The target is an HPt domain-containing protein from Paracoccaceae.

Target sequence: MINWTRVDELRCEVGEEAFAEVLELFLEEVDEVIGRLDPGRAPADLAADLHFVRGSALNLGFRDFCRRCQDVEHQLAEREDIDLAPLLAAYASAKAELLAKAWIRRDVA
Starting binder, which serves as the first reference: QSERERKKERFISFLVALMGIFRRRLPSMSEATRRRVKSIKFNMFSTLDSRYGASDELKEELIEFLAQ

The two are predicted to dock like this:
Amino acid sequence: MINWTRVDELRCEVGEEAFAEVLELFLEEVDEVIGRLDPGRAPADLAADLHFVRGSALNLGFRDFCRRCQDVEHQLAEREDIDLAPLLAAYASAKAELLAKAWIRRDVA
Amino acid sequence: QSERERKKERFISFLVALMGIFRRRLPSMSEATRRRVKSIKFNMFSTLDSRYGASDELKEELIEFLAQ
């Protein structure tokens, strides 16, 4: 789930007015990396992307997503079958919760 | 002490990740977005200095890193 103490800490550190923009930009990058995760990719490339998304999970306080990233990193290191489904579900859930609670107002063109 | 240092390390980690994202996206940013990114950078460095007491050495390292 989400570590809201961590999220609140970031909001204070970044500044409340800038936090929305910072978060959007950060999540856009994570979305791109998530969208290219594929068990069929070269192990080194996949490992690098998994390391990035796990670091992102730690930064945003996505505890369950972070755990799922660790599980997949372990599967890759042990040459086991990679199962991305729990990781993708955890990310989607955490992102939806963060955006729903971090944003009160949103303009849509 | 150790709690403050852990918070500082987490904030620096976030800073590094965010600056990497800004650098990667810079070619596609509008002028307005680039100005906003500069403001965000300034605010975050001010927070690092005021809240966590960043040394001049650390600030120079981060400036150098960001210039890449």

All structures described here are modelled, and every statement about binding rests on a computed estimate of the interface, not on a measurement.

The mutant carrying F14T, R24E, I40M and R51M should bind the target less tightly than the reference. In the reference, binder Phe14 packs on the target's Leu10, Val22, Phe26 and Asn59, and its backbone hydrogen-bonds to Asn59. Binder Arg24 forms a salt bridge with target Glu29, Ile40 packs on Val22, and Arg51 only grazes Cys12 and Glu13. The model finds no settled placement for the mutant, so its new contacts cannot be read. Losing an aromatic side chain at 14 and placing a negative charge at 24, near Glu29, are plausible causes, but the four mutations are not separated. The reference stays as it was.

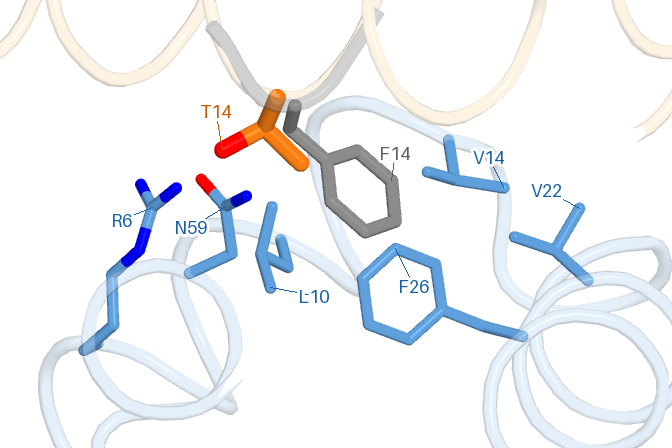
Close-up of F14T laid onto the earlier design's pose, with the old side chain in gray, the new one in orange and target residues Arg6, Leu10, Val14, Val22, Phe26 and Asn59 in blue. Each close-up shows one of several predicted models, with close polar atoms joined by dashes; the discussion ignores those that don't recur across predictions.

Per the run, R51M on its own appears to boost binding. Arg51, on the binder's second helix, makes only slight contact with the target's Cys12 and Glu13, whereas Met51 packs on Glu13. The fuller packing may account for the predicted gain, although an arginine's charge would ordinarily suit a glutamate. R51M is carried into the reference.

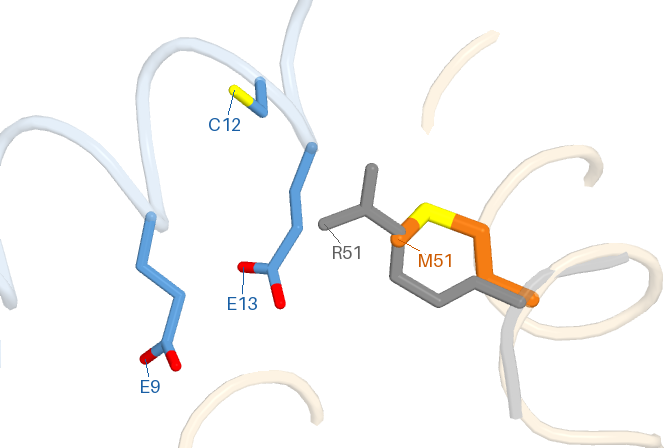
Close-up of R51M with target residues Glu9, Cys12 and Glu13.

If A17M and S28R are introduced together, the predicted verdict for binding is improvement. Both positions lie on the binder's first helix. Ala17 reaches only target Phe26; the longer Met17 also packs on Phe52, Gly55 and Ser56. Ser28 has no steady contact, while Arg28 forms a salt bridge with target Glu32. Added nonpolar surface and a new pair of opposite charges could both help, and the mutant does not show which matters more. Both mutations join the reference.

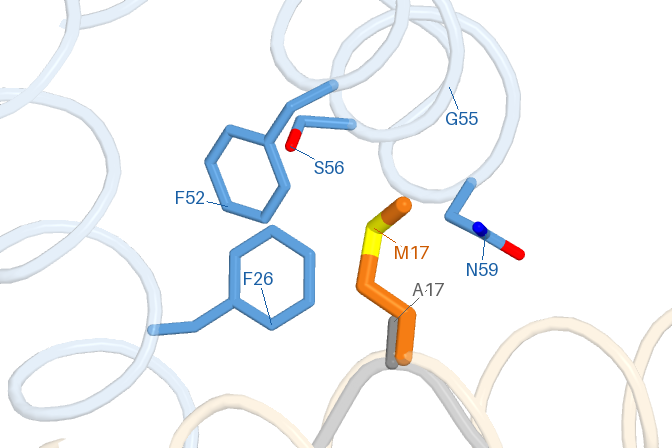
Close-up of A17M with target residues Phe26, Phe52, Gly55, Ser56 and Asn59.

My guess is that L15I, V16L, T33R and V37L, taken together, strengthen binding. Positions 15 and 16 have no steady target contact before or after. On the second helix, Thr33 barely meets the target's Glu21 and Leu25, but Arg33 forms salt bridges with Glu21 and Glu28. Val37 brushes Leu25, and the larger Leu37 packs on both Glu21 and Leu25. The new charge pairing and the larger nonpolar side chain are the likeliest contributors, though neither is tested alone. All four mutations enter the reference.

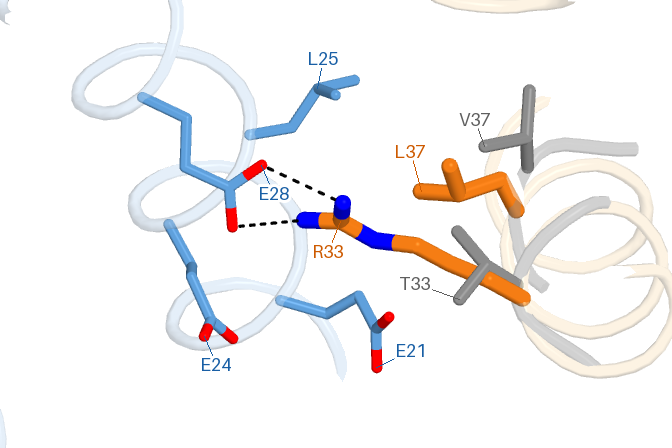
Close-up of T33R and V37L with target residues Glu21, Glu24, Leu25 and Glu28.

The R25D, R36Y mutant should bind the target far less tightly than the reference. Binder Arg25 forms salt bridges with the target's Glu28, Glu29 and Glu32 and also packs on Leu25, while Arg36 pairs with Glu21. The mutant has no reliable modelled pose. Asp25 would bring a negative charge to a cluster of glutamates, and Tyr36 would give up a positive one, so charge is the probable reason, with the two effects left unseparated. The reference is unchanged.

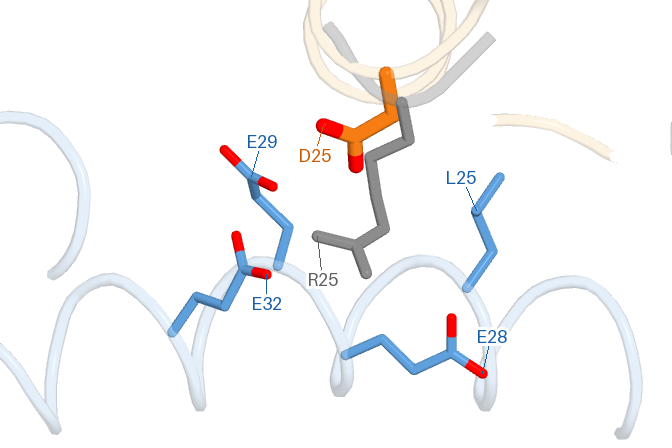
Close-up of R25D laid onto the earlier design's pose, with target residues Leu25, Glu28, Glu29 and Glu32.

Per the run, L18F appears to boost binding. Leu18, on the first helix, packs on target Val22 alone. Phe18 keeps that contact and adds Leu25 and Phe26. As this is the only mutation, the predicted gain belongs to it, and the larger aromatic side chain probably fills the nonpolar surface better. Phe18 becomes part of the reference.

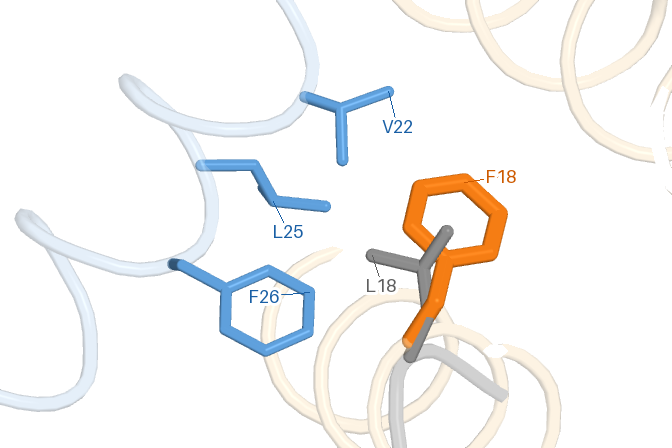
Close-up of L18F with target residues Val22, Leu25 and Phe26.

If E64R is introduced, the predicted verdict for binding is no change. Position 64 is on the binder's third helix and has no steady target contact with either side chain. Even a full reversal of charge seems to matter little at this distance from the interface. The reference keeps Glu64.

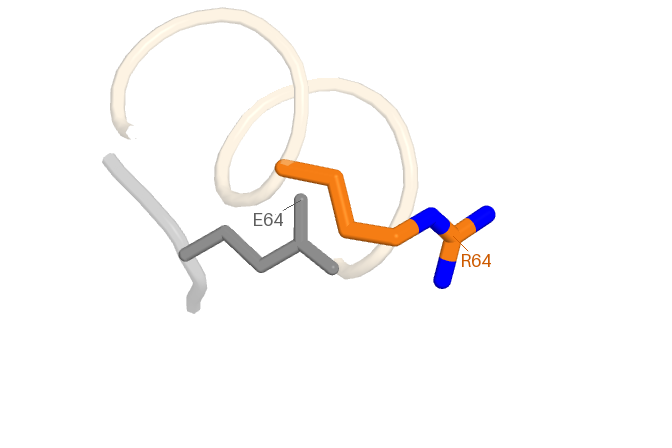
Close-up of E64R, with the old binder laid onto the new pose and no target residue close enough to be drawn.

My guess is that the combination of F14V, F18Y, R25K and I40Y weakens binding, and by a wide margin. Val14 still packs on the target's Leu10 and Phe26 but loses Val22 and the backbone hydrogen bond to Asn59. Tyr18 holds all the contacts of Phe18. Lys25 keeps its salt bridges with Glu29 and Glu32 but not the one with Glu28, and Tyr40 gains a hydrogen bond to Glu21. Elsewhere, binder Arg28 loses its salt bridge with Glu32. The smaller side chain at 14 may be costly, but the mutant cannot assign the loss to any one mutation. The reference stands.

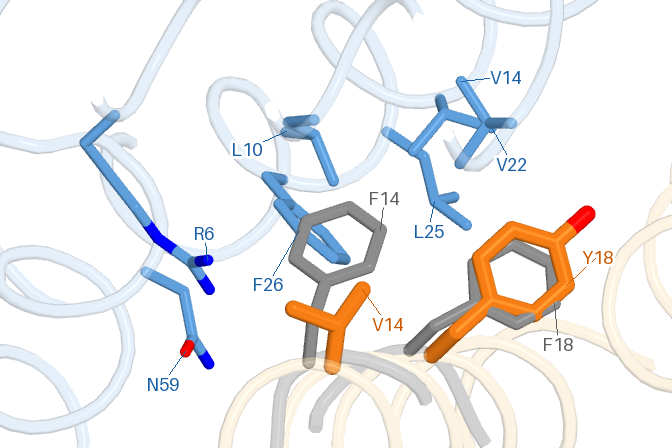
Close-up of F14V and F18Y with target residues Arg6, Leu10, Val14, Val22, Leu25, Phe26 and Asn59.

The S13N, M19I mutant should bind the target about as well as the reference. Ser13 hydrogen-bonds to target Asn59, while Asn13 barely touches it; position 19 has no steady contact in either form. Binder Arg10 also loses its backbone hydrogen bond to target Arg6. These losses suggest a penalty that the prediction does not show, so the polar contact at 13 may contribute little. Neither mutation is carried forward.

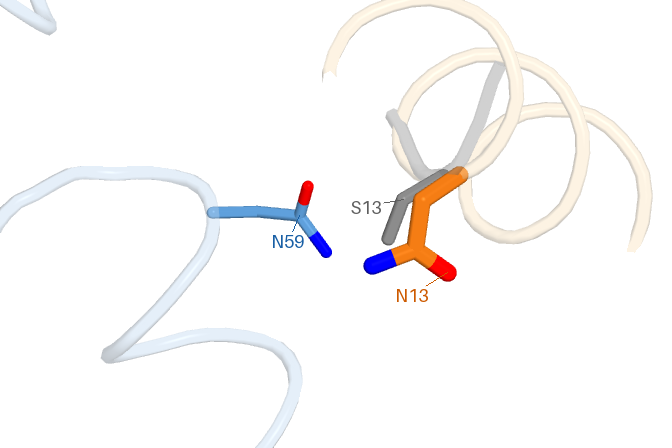
Close-up of S13N with target residue Asn59.

Per the run, G20T and K41G together appear to boost binding. Gly20 has no steady contact, and Thr20 makes only a faint one with target Phe52. Position 41, on the second helix, touches nothing on the target before or after. The contacts do not explain a gain, and the pair is not separated. Both mutations nevertheless join the reference.

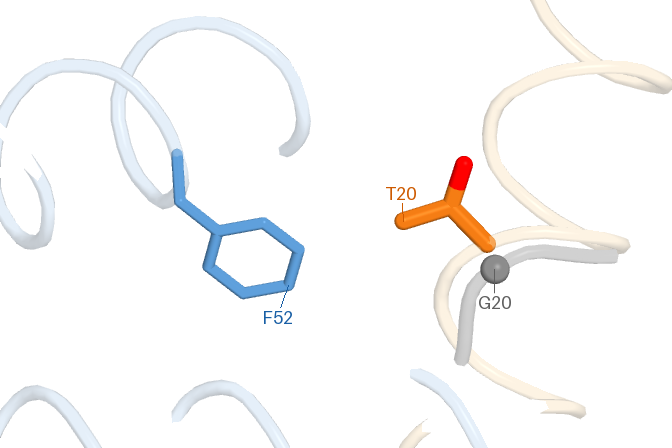
Close-up of G20T with target residue Phe52.

If F11Y, F22L, R24L and L37S are introduced together, the predicted verdict for binding is a large impairment. Tyr11 packs on target Glu13 just as Phe11 does, and Leu22 loses a marginal contact with Leu25. Arg24 packs on Glu29 and Phe52 and forms a salt bridge with Glu29; Leu24 keeps only the packing on Glu29. Leu37 packs on Glu21 and Leu25, which Ser37 barely touches. A lost charge pair at 24 and a smaller, polar side chain at 37 are reasonable suspects, unproven individually. The reference does not change.

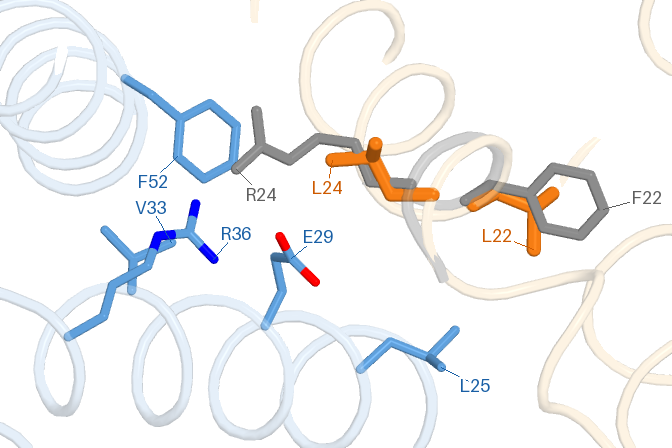
Close-up of R24L and F22L with target residues Leu25, Glu29, Val33, Arg36 and Phe52.

My guess is that S46A with F65M leaves binding unchanged. Position 46 is on the second helix and 65 on the third, and neither has a steady target contact in either form. With nothing altered at the interface, a neutral prediction is unsurprising. The reference retains Ser46 and Phe65.

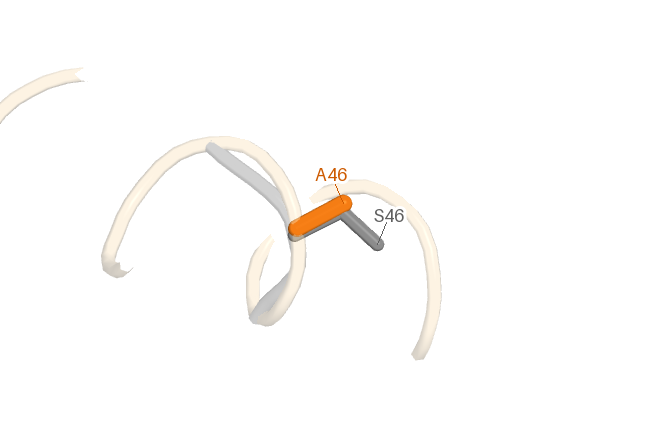
Close-up of S46A, with no target residue close enough to be drawn.

The N43G mutant should bind the target about as well as the reference. Position 43, on the second helix, makes no steady target contact as asparagine or as glycine. Nearby, the side chain of binder Thr47 gains a hydrogen bond to the backbone of target Glu13, with no visible benefit to the prediction. Asn43 remains in the reference.

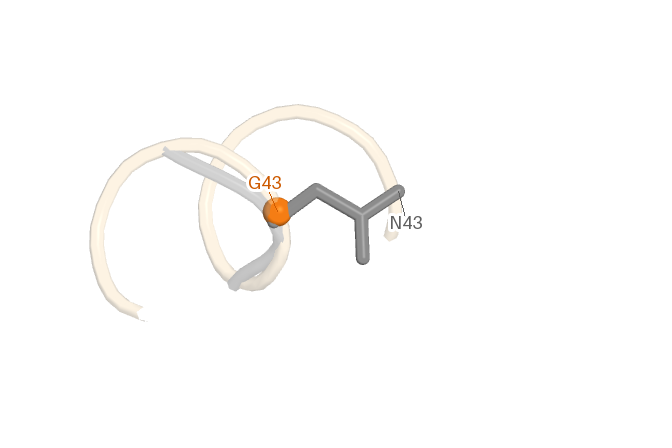
Close-up of N43G, with no target residue close enough to be drawn.

Per the run, the set F14L, I21L, R24S and R28P appears to compromise binding severely. In the reference, Phe14 packs on the target's Leu10, Val22 and Phe26, and Ile21 on Leu25, Phe26, Glu29 and Phe52. Arg24 and Arg28 form salt bridges with Glu29 and Glu32. The mutant's pose is too uncertain to show what replaces these contacts. Removing two positive charges that face glutamates probably hurts, but the other two mutations may share the blame. The reference is kept.

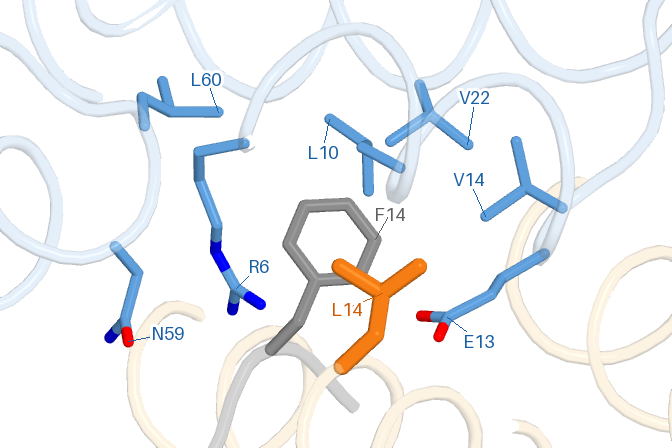
Close-up of F14L with target residues Arg6, Leu10, Glu13, Val14, Val22, Asn59 and Leu60.

If I21H is introduced, the predicted verdict for binding is impairment. His21 packs on the same four target residues as Ile21, namely Leu25, Phe26, Glu29 and Phe52, and adds a hydrogen bond to Ser56. The contact list therefore does not account for the loss. A polar ring may simply be less at home than isoleucine in these largely nonpolar surroundings. Ile21 stays in the reference.

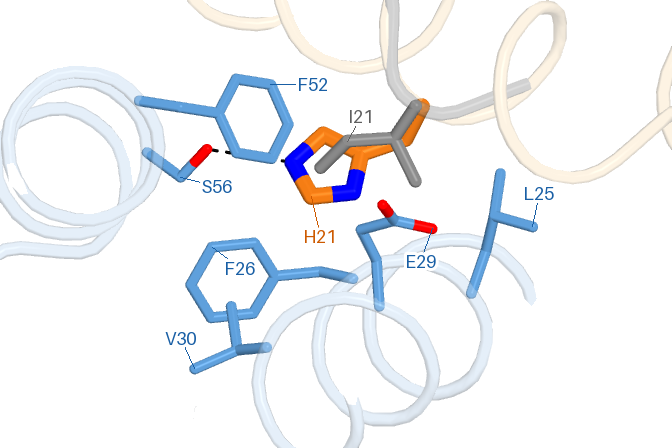
Close-up of I21H with target residues Leu25, Phe26, Glu29, Val30, Phe52 and Ser56.

My guess is that F65M alone leaves binding unchanged. On the third helix, neither Phe65 nor Met65 has a steady target contact, so the swap leaves the interface itself essentially untouched. The reference keeps Phe65.

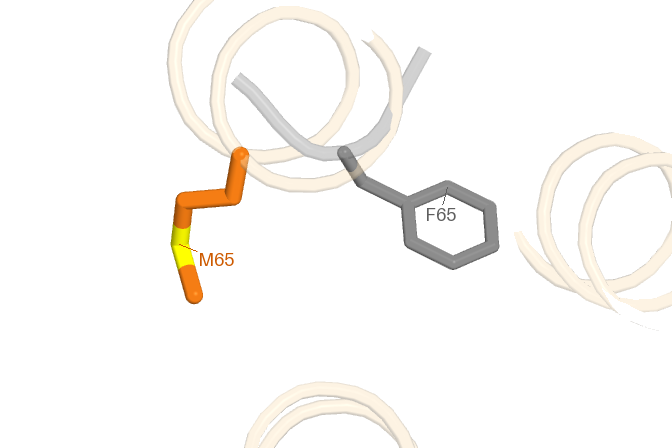
Close-up of F65M, with no target residue close enough to be drawn.

The F11I, I21F, R33L, R36E mutant should bind the target far less tightly than the reference. Ile11 still packs on target Glu13, and Phe21 even extends its contacts to Val22 and Ser56. On the second helix, however, Leu33 loses the salt bridge with Glu28, and Glu36 replaces a salt bridge with Glu21 by a meeting of like charges. The damaged charge pairing is the likeliest reason, though the mutations come as a group. None is adopted.

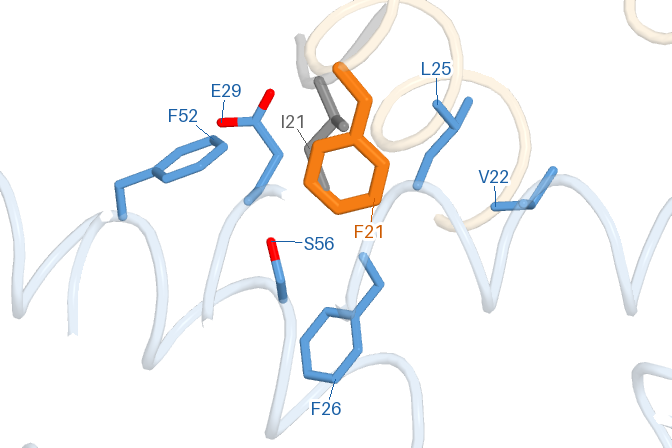
Close-up of I21F with target residues Val22, Leu25, Phe26, Glu29, Phe52 and Ser56.

Per the run, F11N, I21L, F22W and R33F together appear to compromise binding severely. The reference has Phe11 on target Glu13, Ile21 on Leu25, Phe26, Glu29 and Phe52, Phe22 lightly against Leu25, and Arg33 in a salt bridge with Glu28. No dependable pose emerges for the mutant. Loss of the positive charge at 33 may contribute, but the individual effects remain unresolved. The reference is again retained.

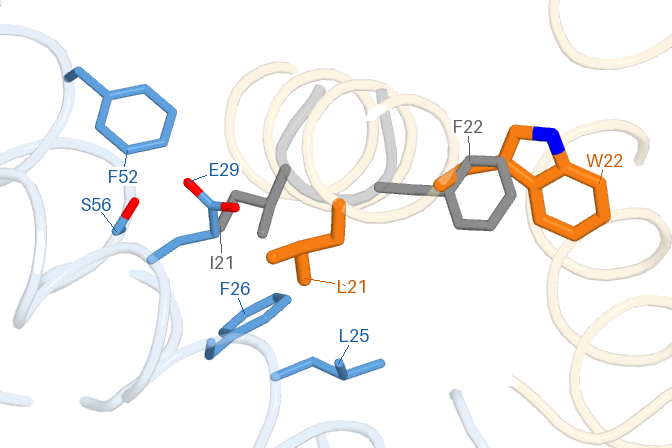
Close-up of I21L and F22W with target residues Leu25, Phe26, Glu29, Phe52 and Ser56.

The overall best is therefore the reference that holds R51M, A17M, S28R, L15I, V16L, T33R, V37L, L18F, G20T and K41G, with predicted binding far better than that of the starting binder.

Final binder sequence: QSERERKKERFISFILMFMTIFRRRLPRMSEARRRRLKSIGFNMFSTLDSMYGASDELKEELIEFLAQ

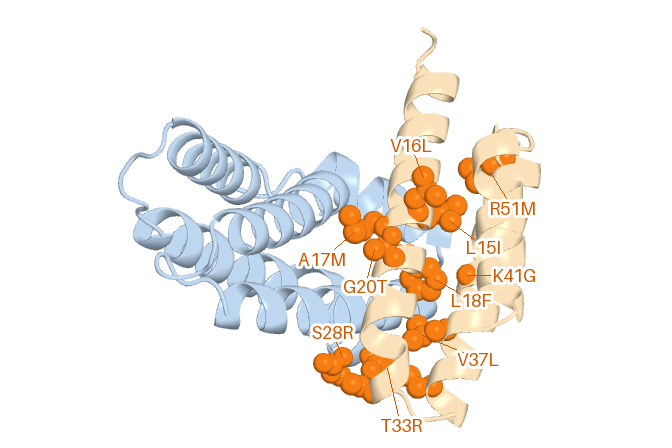
The whole final complex, with the target in pale blue, the binder in pale orange and the side chains that differ from the start as orange spheres.

Taken together, the predictions favor a binder that offers this target a nonpolar strip flanked by positive charge. The strip runs along the first helix through Phe14, Met17, Phe18 and Ile21, facing the target's Leu10, Val22, Leu25, Phe26 and Phe52. The evidence is clearest at 18, where phenylalanine alone improves on leucine, and at 21, where histidine alone does worse than isoleucine. At 14, threonine, valine and leucine all appear in weaker mutants, but always with other mutations. On the second helix, Leu37 and Met51 add nonpolar contact, and only Met51 is supported by a mutation tested singly.

The positive charges are Arg24, Arg25, Arg28, Arg33 and Arg36, which answer the target's Glu21, Glu28, Glu29 and Glu32. Every mutant that removes an arginine from one of these positions is predicted to be weaker, and R25K, which keeps the charge, also sits in a weaker group. None of these changes is isolated, so the pattern is consistent, not proven. The predictions favor avoiding acidic side chains here above all, and avoiding small or polar replacements along the nonpolar strip. Positions 43, 64 and 65, away from the interface, tolerate the single changes tried, and so offer little leverage on predicted binding.